# Designing a minibinder for FliW

The target is the flagellar assembly factor FliW from Deefgea.

Target sequence: MQVYPSRFGQIEVDPDTIIQFPLGIPGFEDCKNYKLLHEEKPDPKVLWLQSLDDAAVLFTLVETERLGLNYALTLSDEECQQIDLTTANDAKLFLILSRPEGQAISANTNAPLVINLQSRKGLQKLDVKADIVFRNT

Starting binder: GRFITIIIRYDPDSPDGYTVTYYEGEEENDDYPKDLPDTEEVEEFIDKIRKELEENKDAVNPAKAPKGKFKVKQV

Predicted complex (target, then binder):
């Protein structure tokens, strides 16, 4: 167990639960070690991906499955190798949420995070074409 | 090389409300329906999720939430 600063105070982290992004997340390439958190309540709707390398870096995620939208993602052999993905159903897909000033909450459907839950390695796949919209704002 | 394709579809008849399909092959799998379902049920489901997120905006942007607002659990 090691103690890390976070947006939520100090957290004691089991090293075996750390999620690694070997290439980092675009724009945050120096942050390679993350911990998933959520609010202590039944059925939390979002997850927090907290950098362990820089406590100021945190991403709010939603699982794409919870949105119930048509979504398709193809990983190349190189991408599968980056996260040691050998079985397709070990991959979990997440979208980063944001709320720009004066705008509704949006999900970055064109750049999902893909996390292999078995290896605890992830990547962000860019330029995904998804037909997902929050309609009728 | 190998490709893995993951397809997530709205499916109100499934217990979870969606279906996940996996394809593994030596070519990118492009043989799946590409149109969105255009039903009132899908739009209501999406709108409900969006509204729940807006009602919990501090969780979406915890950096602007009051300090100490959240008790967190590790995954």
């Amino acid at each position: 167990m090691q103690v890390y600063p976070s947006r939520f105070g100090q957290i004691e982290v089991d090293p075996d639960t750390i999620i690694q992004f070997p290439l980092g997340i675009p724009g945050f390439e120096d942050c390679k070690n993350y911990k998933l958190l959520h609010e202590e309540k039944p059925d939390p709707k979002v997850l927090w991906l907290q950098s362990l390398d820089d406590a100021a870096v945190l991403f709010t995620l939603v699982e794409t499955e919870r949105l119930g939208l048509n979504y398709a993602l193809t990983l190349s052999d190189e991408e599968c190798q980056q996260i040691d993905l050998t079985t397709a159903n070990d991959a979990k897909l997440f979208l980063i949420l944001s709320r720009p000033e004066g705008q509704a909450i949006s999900a970055n459907t064109n750049a999902p995070l893909v996390i292999n839950l078995q290896s605890r390695k992830g990547l962000q796949k860019l330029d995904v074409k998804a037909d997902i919209v929050f309609r009728n704002t | 090389g190998r490709f893995i394709t993951i397809i997530i579809r709205y499916d109100p008849d499934s217990p979870d409300g969606y279906t996940v399909t996996y394809y593994e092959g030596e070519e990118e799998n492009d043989d799946y329906p590409k149109d969105l379902p255009d039903t009132e049920e899908v739009e209501e489901f999406i709108d409900k999720i969006r509204k729940e997120l807006e009602e919990n905006k501090d969780a979406v942007n915890p950096a602007k939430a009051p300090k100490g607002k959240f008790k967190v659990k590790q995954v």

Nothing here was tested in an assay: all structures and effects on binding are a model's predictions.

## Loops and strands across the interface

What does D38Y do in the loop before the binder's helix? The variant is predicted to bind worse than the starting design. Asp38 has no steady target contact to lose, yet the tyrosine variant cannot be placed confidently on FliW. The contacts offer no explanation.

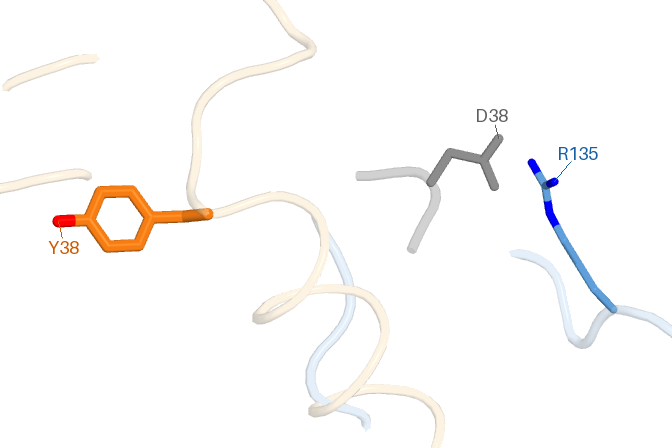
D38Y near target Arg135, with the variant overlaid on the earlier pose (old side chain gray, new orange, target residues blue). The close-ups each come from a single predicted structure, whose polar contacts are dashed; the text follows the consensus of the predictions, so the two can differ.

How does P62V fare in the loop after the helix? Predicted binding is worse. Pro62 rests against target Phe8, Trp48 and Leu58, while the valine variant has no reliable pose. Both residues are nonpolar, so proline's shape or its restraint on the backbone may matter.

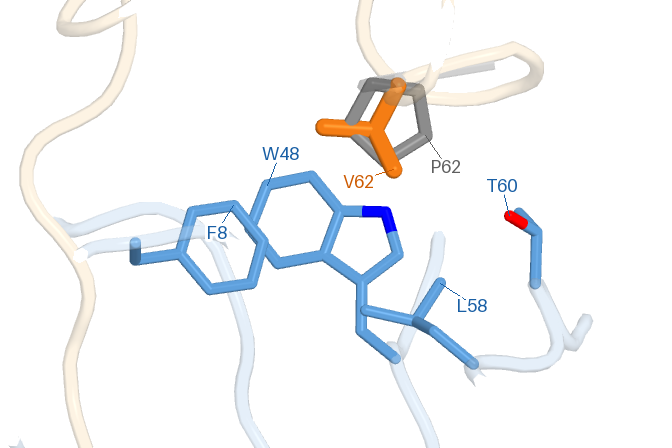
P62V with target Phe8, Trp48, Leu58 and Thr60.

What about A59V and V60Q in the same loop? This pair is predicted to bind worse. The backbones of Ala59 and Val60 hydrogen-bond to target Trp48 and Thr60, respectively, and Val60 touches target Leu97 and Ile105. The variant's position is uncertain. Polar glutamine may suit that hydrophobic patch poorly, though either mutation could be responsible.

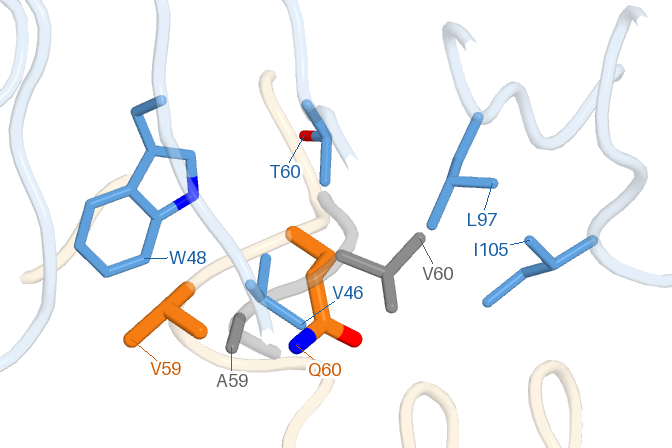
A59V and V60Q with target Val46, Trp48, Thr60, Leu97 and Ile105.

How do Y18D in the second strand and V75K at the C-terminus affect the binder? The model predicts worse binding and cannot settle on a pose. Tyr18 lies against target Glu65 and hydrogen-bonds to it, so aspartate might bring repulsion. Val75 touches target Leu36 and His38, where lysine could be less suitable. The two effects cannot be separated.

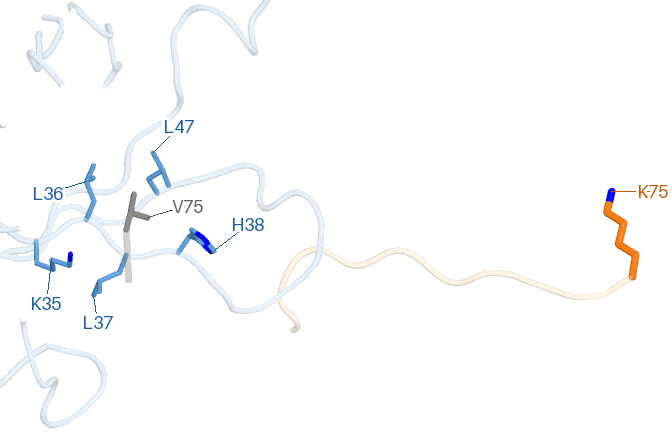
V75K, overlaid on the earlier pose, with target Lys35, Leu36, Leu37 and His38.

What follows from F3I in the first strand and L36F before the helix? The variant is expected to bind worse. Phe3 covers target Thr74 and Ser76, and Leu36 touches target Asn70. Both replacements stay hydrophobic but change shape. Without a dependable pose, the cause remains open.

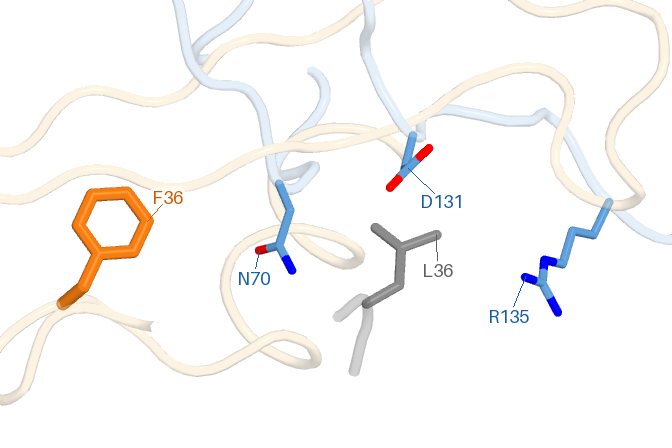
L36F, overlaid on the earlier pose, with target Asn70, Asp131 and Arg135.

What happens with K73Y in the third strand? Binding is predicted to be worse. Lys73 pairs its backbone with target His38 and lies against that residue and target Glu40. The tyrosine variant has no convincing placement, perhaps because its rigid ring fits poorly there. The starting design remains the best design so far.

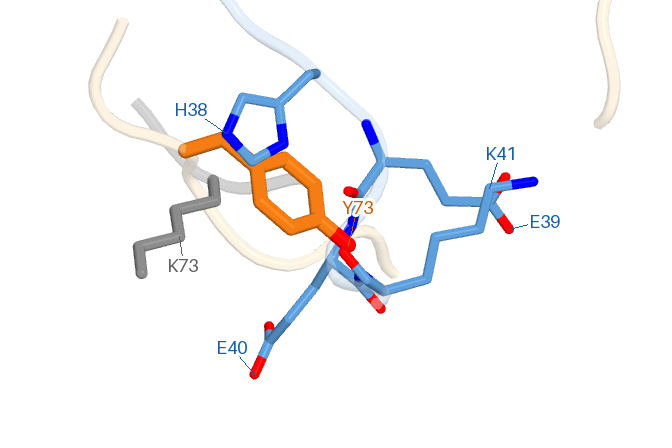
K73Y, overlaid on the earlier pose, with target His38, Glu39, Glu40 and Lys41.

## The helix and neighboring loops

How does the binder respond to V42Q in the helix and K57A just beyond it? It is predicted to bind far better. Neither original residue touches the target steadily. Gln42 now hydrogen-bonds to the backbone of target Gly68, and Ala57 sits against target Arg99. Glutamine supplies a polar group that valine lacks, while removing lysine may ease repulsion near the arginine. Neither mutation can take sole credit, and both carry forward in the best design so far.

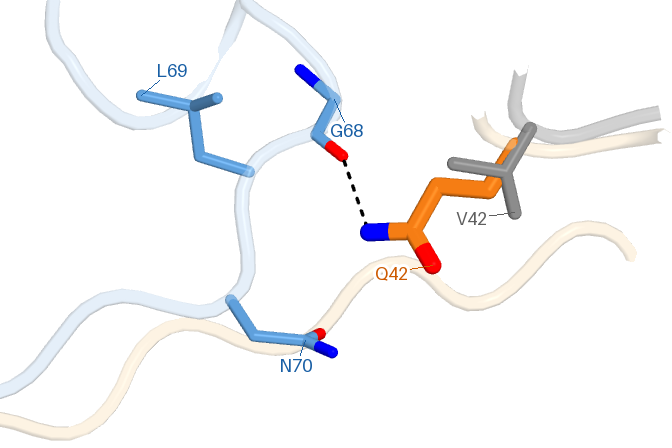
V42Q with target Gly68, Leu69 and Asn70.

What does D35K do in the loop before the helix? Predicted binding is about the same. Asp35 lies near the like-charged target Asp131, and lysine makes contact with that residue. Meanwhile, binder Ile49 gains a contact with target Lys45 and binder Tyr32 loses target Ala72. Relieving the apparent repulsion brings no net benefit, and Asp35 stays.

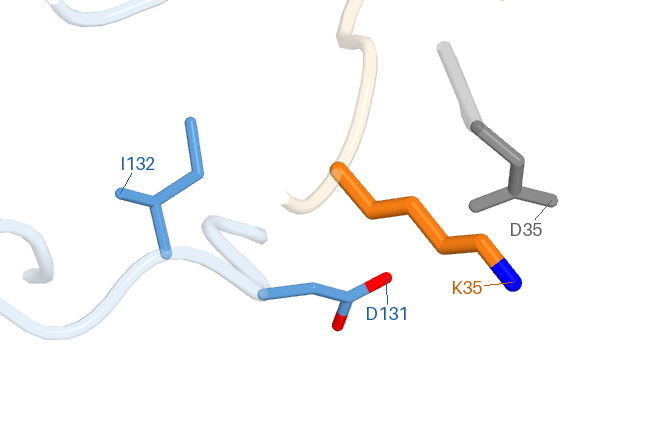
D35K with target Asp131 and Ile132, the old binder overlaid on the new pose.

## The strands and chain ends

Does R9L in the first strand make a difference? The model expects essentially unchanged binding. Arginine and leucine both lie against target Asn70, suggesting that this contact needs no positive charge. The mutation is not kept.

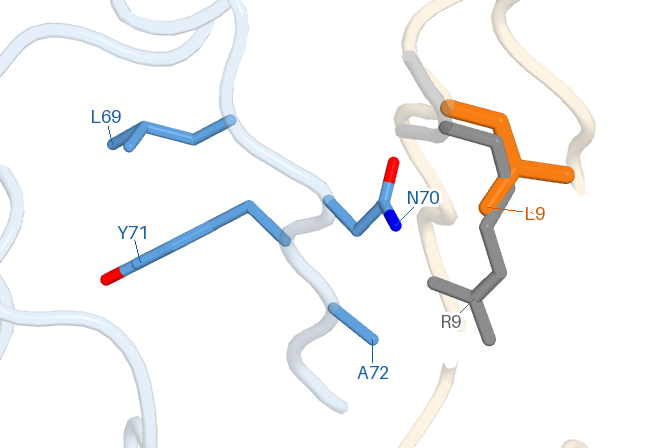
R9L with target Leu69, Asn70, Tyr71 and Ala72.

How do K71A and V75L fare on either side of the third strand? The pair is predicted to bind about as well as the best design so far. Ala71 loses packing against target Glu40, and Leu75 loses target Leu37 while still touching Leu36 and His38. Both retain their backbone hydrogen bonds, which may explain the tolerance. Neither is adopted.

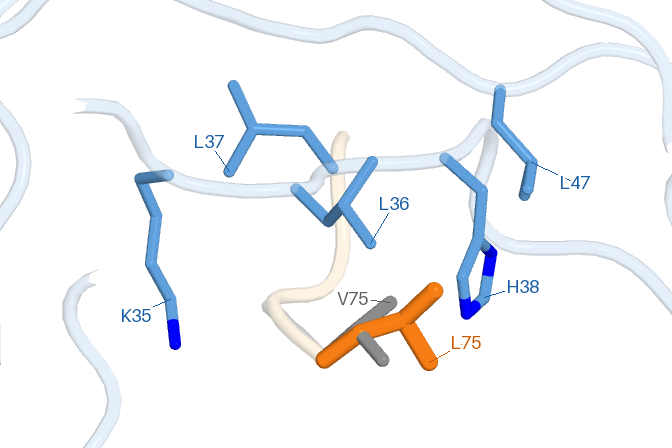
V75L with target Lys35, Leu36, Leu37 and His38.

What about F3Y and E24N in the first and second strands? Predicted binding hardly changes. Tyr3 covers target Thr74 and Ser76 as phenylalanine does. Asn24 only grazes target Thr86 and Ala88, losing Glu24's hydrogen bond to the Ala88 backbone. That bond appears dispensable, and the pair is set aside.

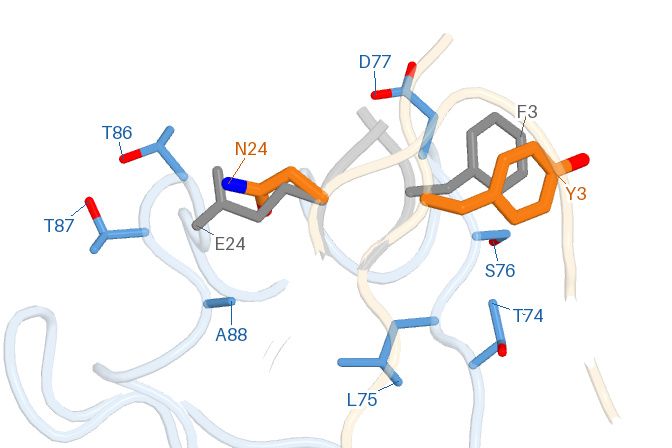
F3Y and E24N with target Thr74, Ser76, Thr86 and Ala88.

What happens when R2Y at the N-terminus joins I6M in the first strand? The variant is predicted to bind worse. Tyr2 keeps backbone pairing with target Asp77 but loses another hydrogen bond to it, along with arginine's packing and hydrogen bond at target Thr86. Met6 retains its pairing with target Leu73 and contact with Leu93, and also reaches Ala91. The losses point toward position 2 without clearing methionine.

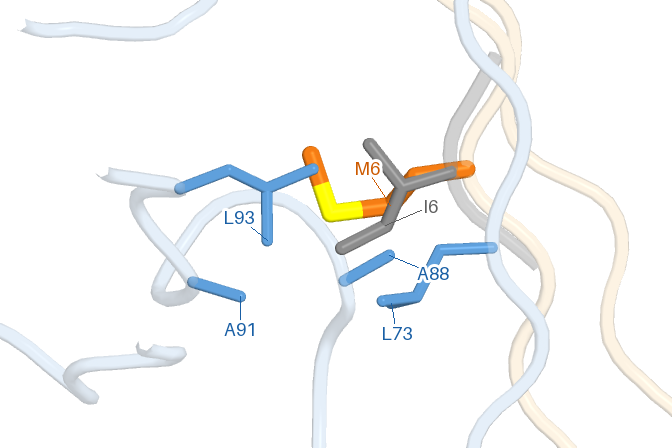
I6M with target Leu73, Ala88, Ala91 and Leu93.

And if R2Y comes with F70Y, in the loop before the third strand? Worse binding is again predicted. Tyr70 preserves phenylalanine's contacts with target Phe8, Glu39 and Trp48. Tyr2 rests against target Asp77 but again loses Thr86. Although R2Y is not isolated, the two trials suggest that arginine's flexible, hydrogen-bonding side chain suits this spot.

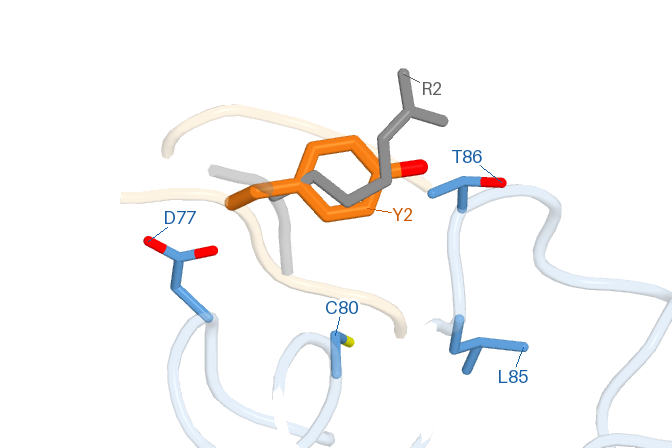
R2Y with target Asp77, Cys80, Leu85 and Thr86.

## From the helix toward the C-terminus

What do E52S and E54K do in the helix? Together they are predicted to bind far worse. Ser52 rests against target Lys45, which Glu52 only brushes. Glu54 forms a salt bridge with target Arg99, touches target Ile105 and hydrogen-bonds to its backbone, whereas Lys54 keeps only a faint touch on Ile105. Reversing the charge beside an arginine is a likely cause, though binder Tyr18 also loses its hydrogen bond to target Glu65.

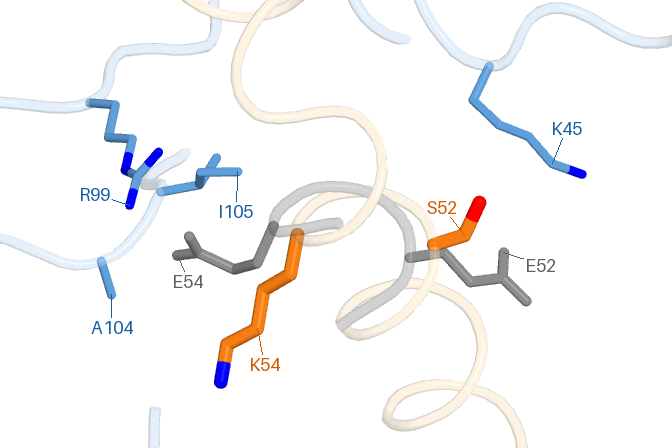
E52S and E54K with target Lys45, Arg99, Ala104 and Ile105.

How does E54K fare with the loop mutation A59L? The prediction is far worse binding. Leu59 keeps the backbone hydrogen bond to target Trp48 and adds packing against it. Lys54 again gives up the salt bridge to target Arg99 and the hydrogen bond to Ile105, strengthening the inference that this shared mutation is costly.

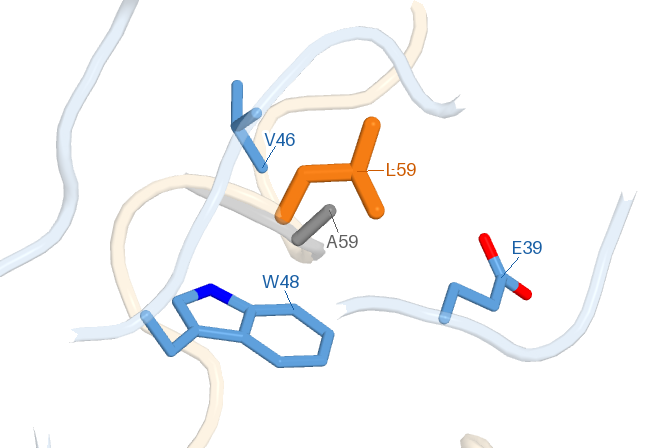
A59L with target Glu39, Val46 and Trp48.

What results from E24S and K73L in the second and third strands? Binding is expected to stay about level. Ser24 has no steady target contact, further evidence that Glu24's bond is optional. Leu73 retains backbone pairing with target His38 and packing against His38 and Glu40, so lysine's charge seems unnecessary here. The best design so far stands.

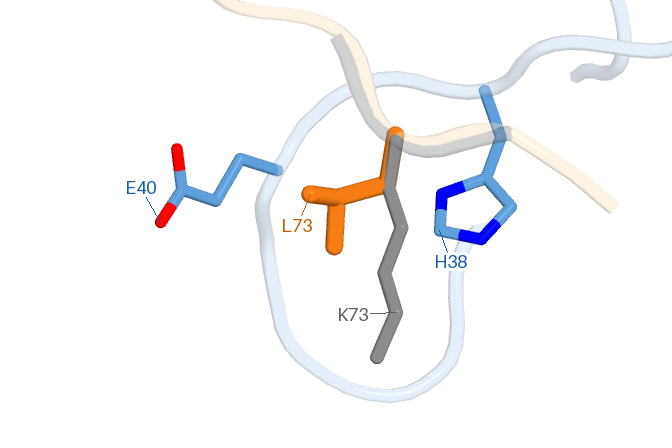
K73L with target His38 and Glu40.

How do F45E and E54D affect the helix? The variant is predicted to bind far worse, and its pose is unreliable. Phe45 lies against target Leu67 and Gly68, a poor setting for a charge. Asp54 stays negative but may be too short to reach both target Arg99 and Ile105. Either mutation, or both, could be responsible.

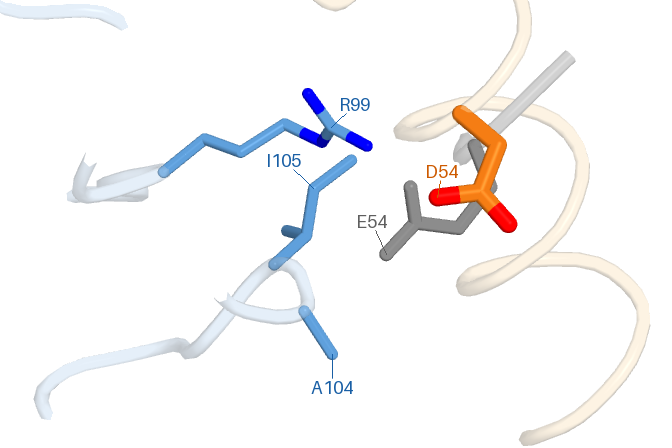
E54D, overlaid on the earlier pose, with target Arg99, Ala104 and Ile105.

## The loops flanking the helix

What does V60Y do in the loop after the helix? It is predicted to bind worse. Valine's contacts with target Leu97 and Ile105 and its backbone bond to Thr60 disappear. Tyr60 instead touches target Val46 and bonds through its backbone to Trp48, while binder Pro62 loses Trp48. The ring may be too large for valine's site, shifting the loop.

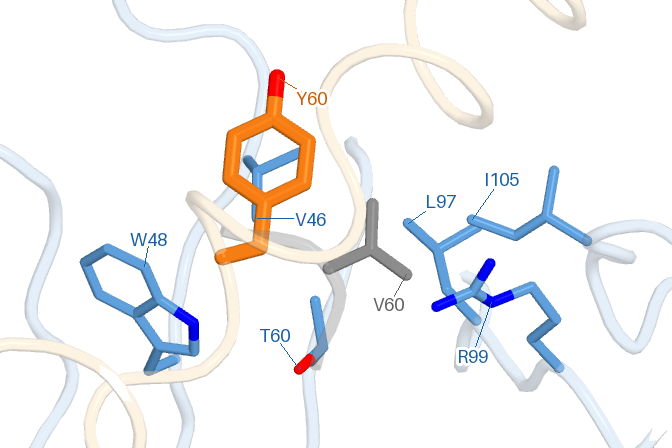
V60Y with target Val46, Trp48, Thr60, Leu97 and Ile105.

What does D38Y do now that Gln42 and Ala57 are present? This time it is predicted to bind better, and it is kept. Asp38 sits near the like-charged target Asp131. Tyr38 packs against target Leu69, Asn70 and Asp131, and hydrogen-bonds to Asp131 and the Asn70 backbone. Binder Gln42 gains a bond to Asn70, while binder Tyr10 loses one. The contrast with the first trial shows that the outcome depends on V42Q, K57A or both, perhaps because nearby Gln42 helps position this region.

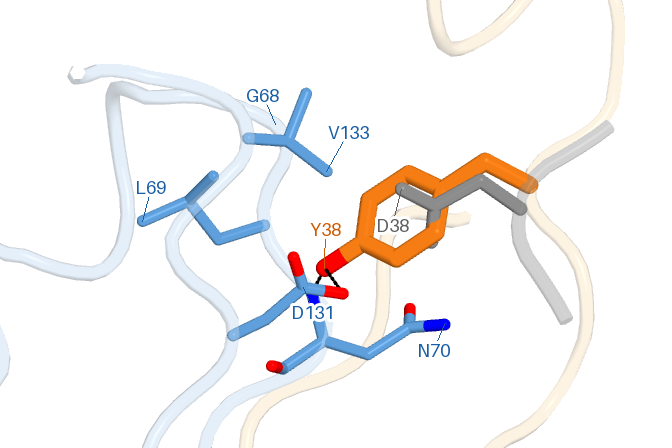
D38Y with target Gly68, Leu69, Asn70, Asp131 and Val133.

## What FliW asks of a binder

The best design overall carries D38Y, V42Q and K57A. It has a confidently modelled interface and is predicted to bind far better than the starting design.

Final binder: GRFITIIIRYDPDSPDGYTVTYYEGEEENDDYPKDLPYTEEQEEFIDKIRKELEENADAVNPAKAPKGKFKVKQV

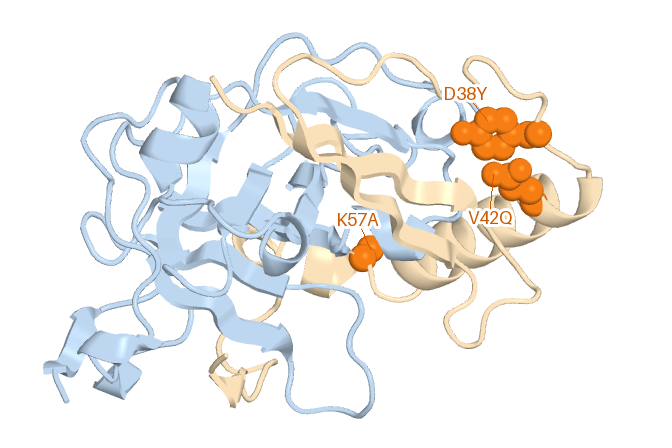
The final complex, with the target pale blue, the binder pale orange and the side chains that differ from the start as orange spheres.

The predictions favor backbone pairing at both ends of the binder. Ile4, Ile6 and Ile8 pair with target Leu75, Leu73 and Tyr71, while Lys71, Lys73 and Val75 pair with target Glu40, His38 and Leu36. Between them, nonpolar side chains carry much of the interface: Phe45 against target Leu67, compact Val60 against target Leu97 and Ile105, and Pro62 and Phe70 against target Phe8 and Trp48.

Among polar contacts, the predictions favor glutamate at binder position 54 for target Arg99 and arginine at position 2 for target Thr86, though both preferences come from paired mutations. They also favor glutamine at 42 together with small, uncharged alanine at 57. With that pair present, tyrosine at 38 offers a ring and a hydroxyl suited to target Asn70 and Asp131.

Binder positions 9, 24, 35 and 71 tolerate the changes tried, without predicted gain. The results argue against a positive charge at 54, a large ring at 60 and valine at 62, and less firmly against tyrosine at 2 or 73 and an acidic residue at 18 or 45.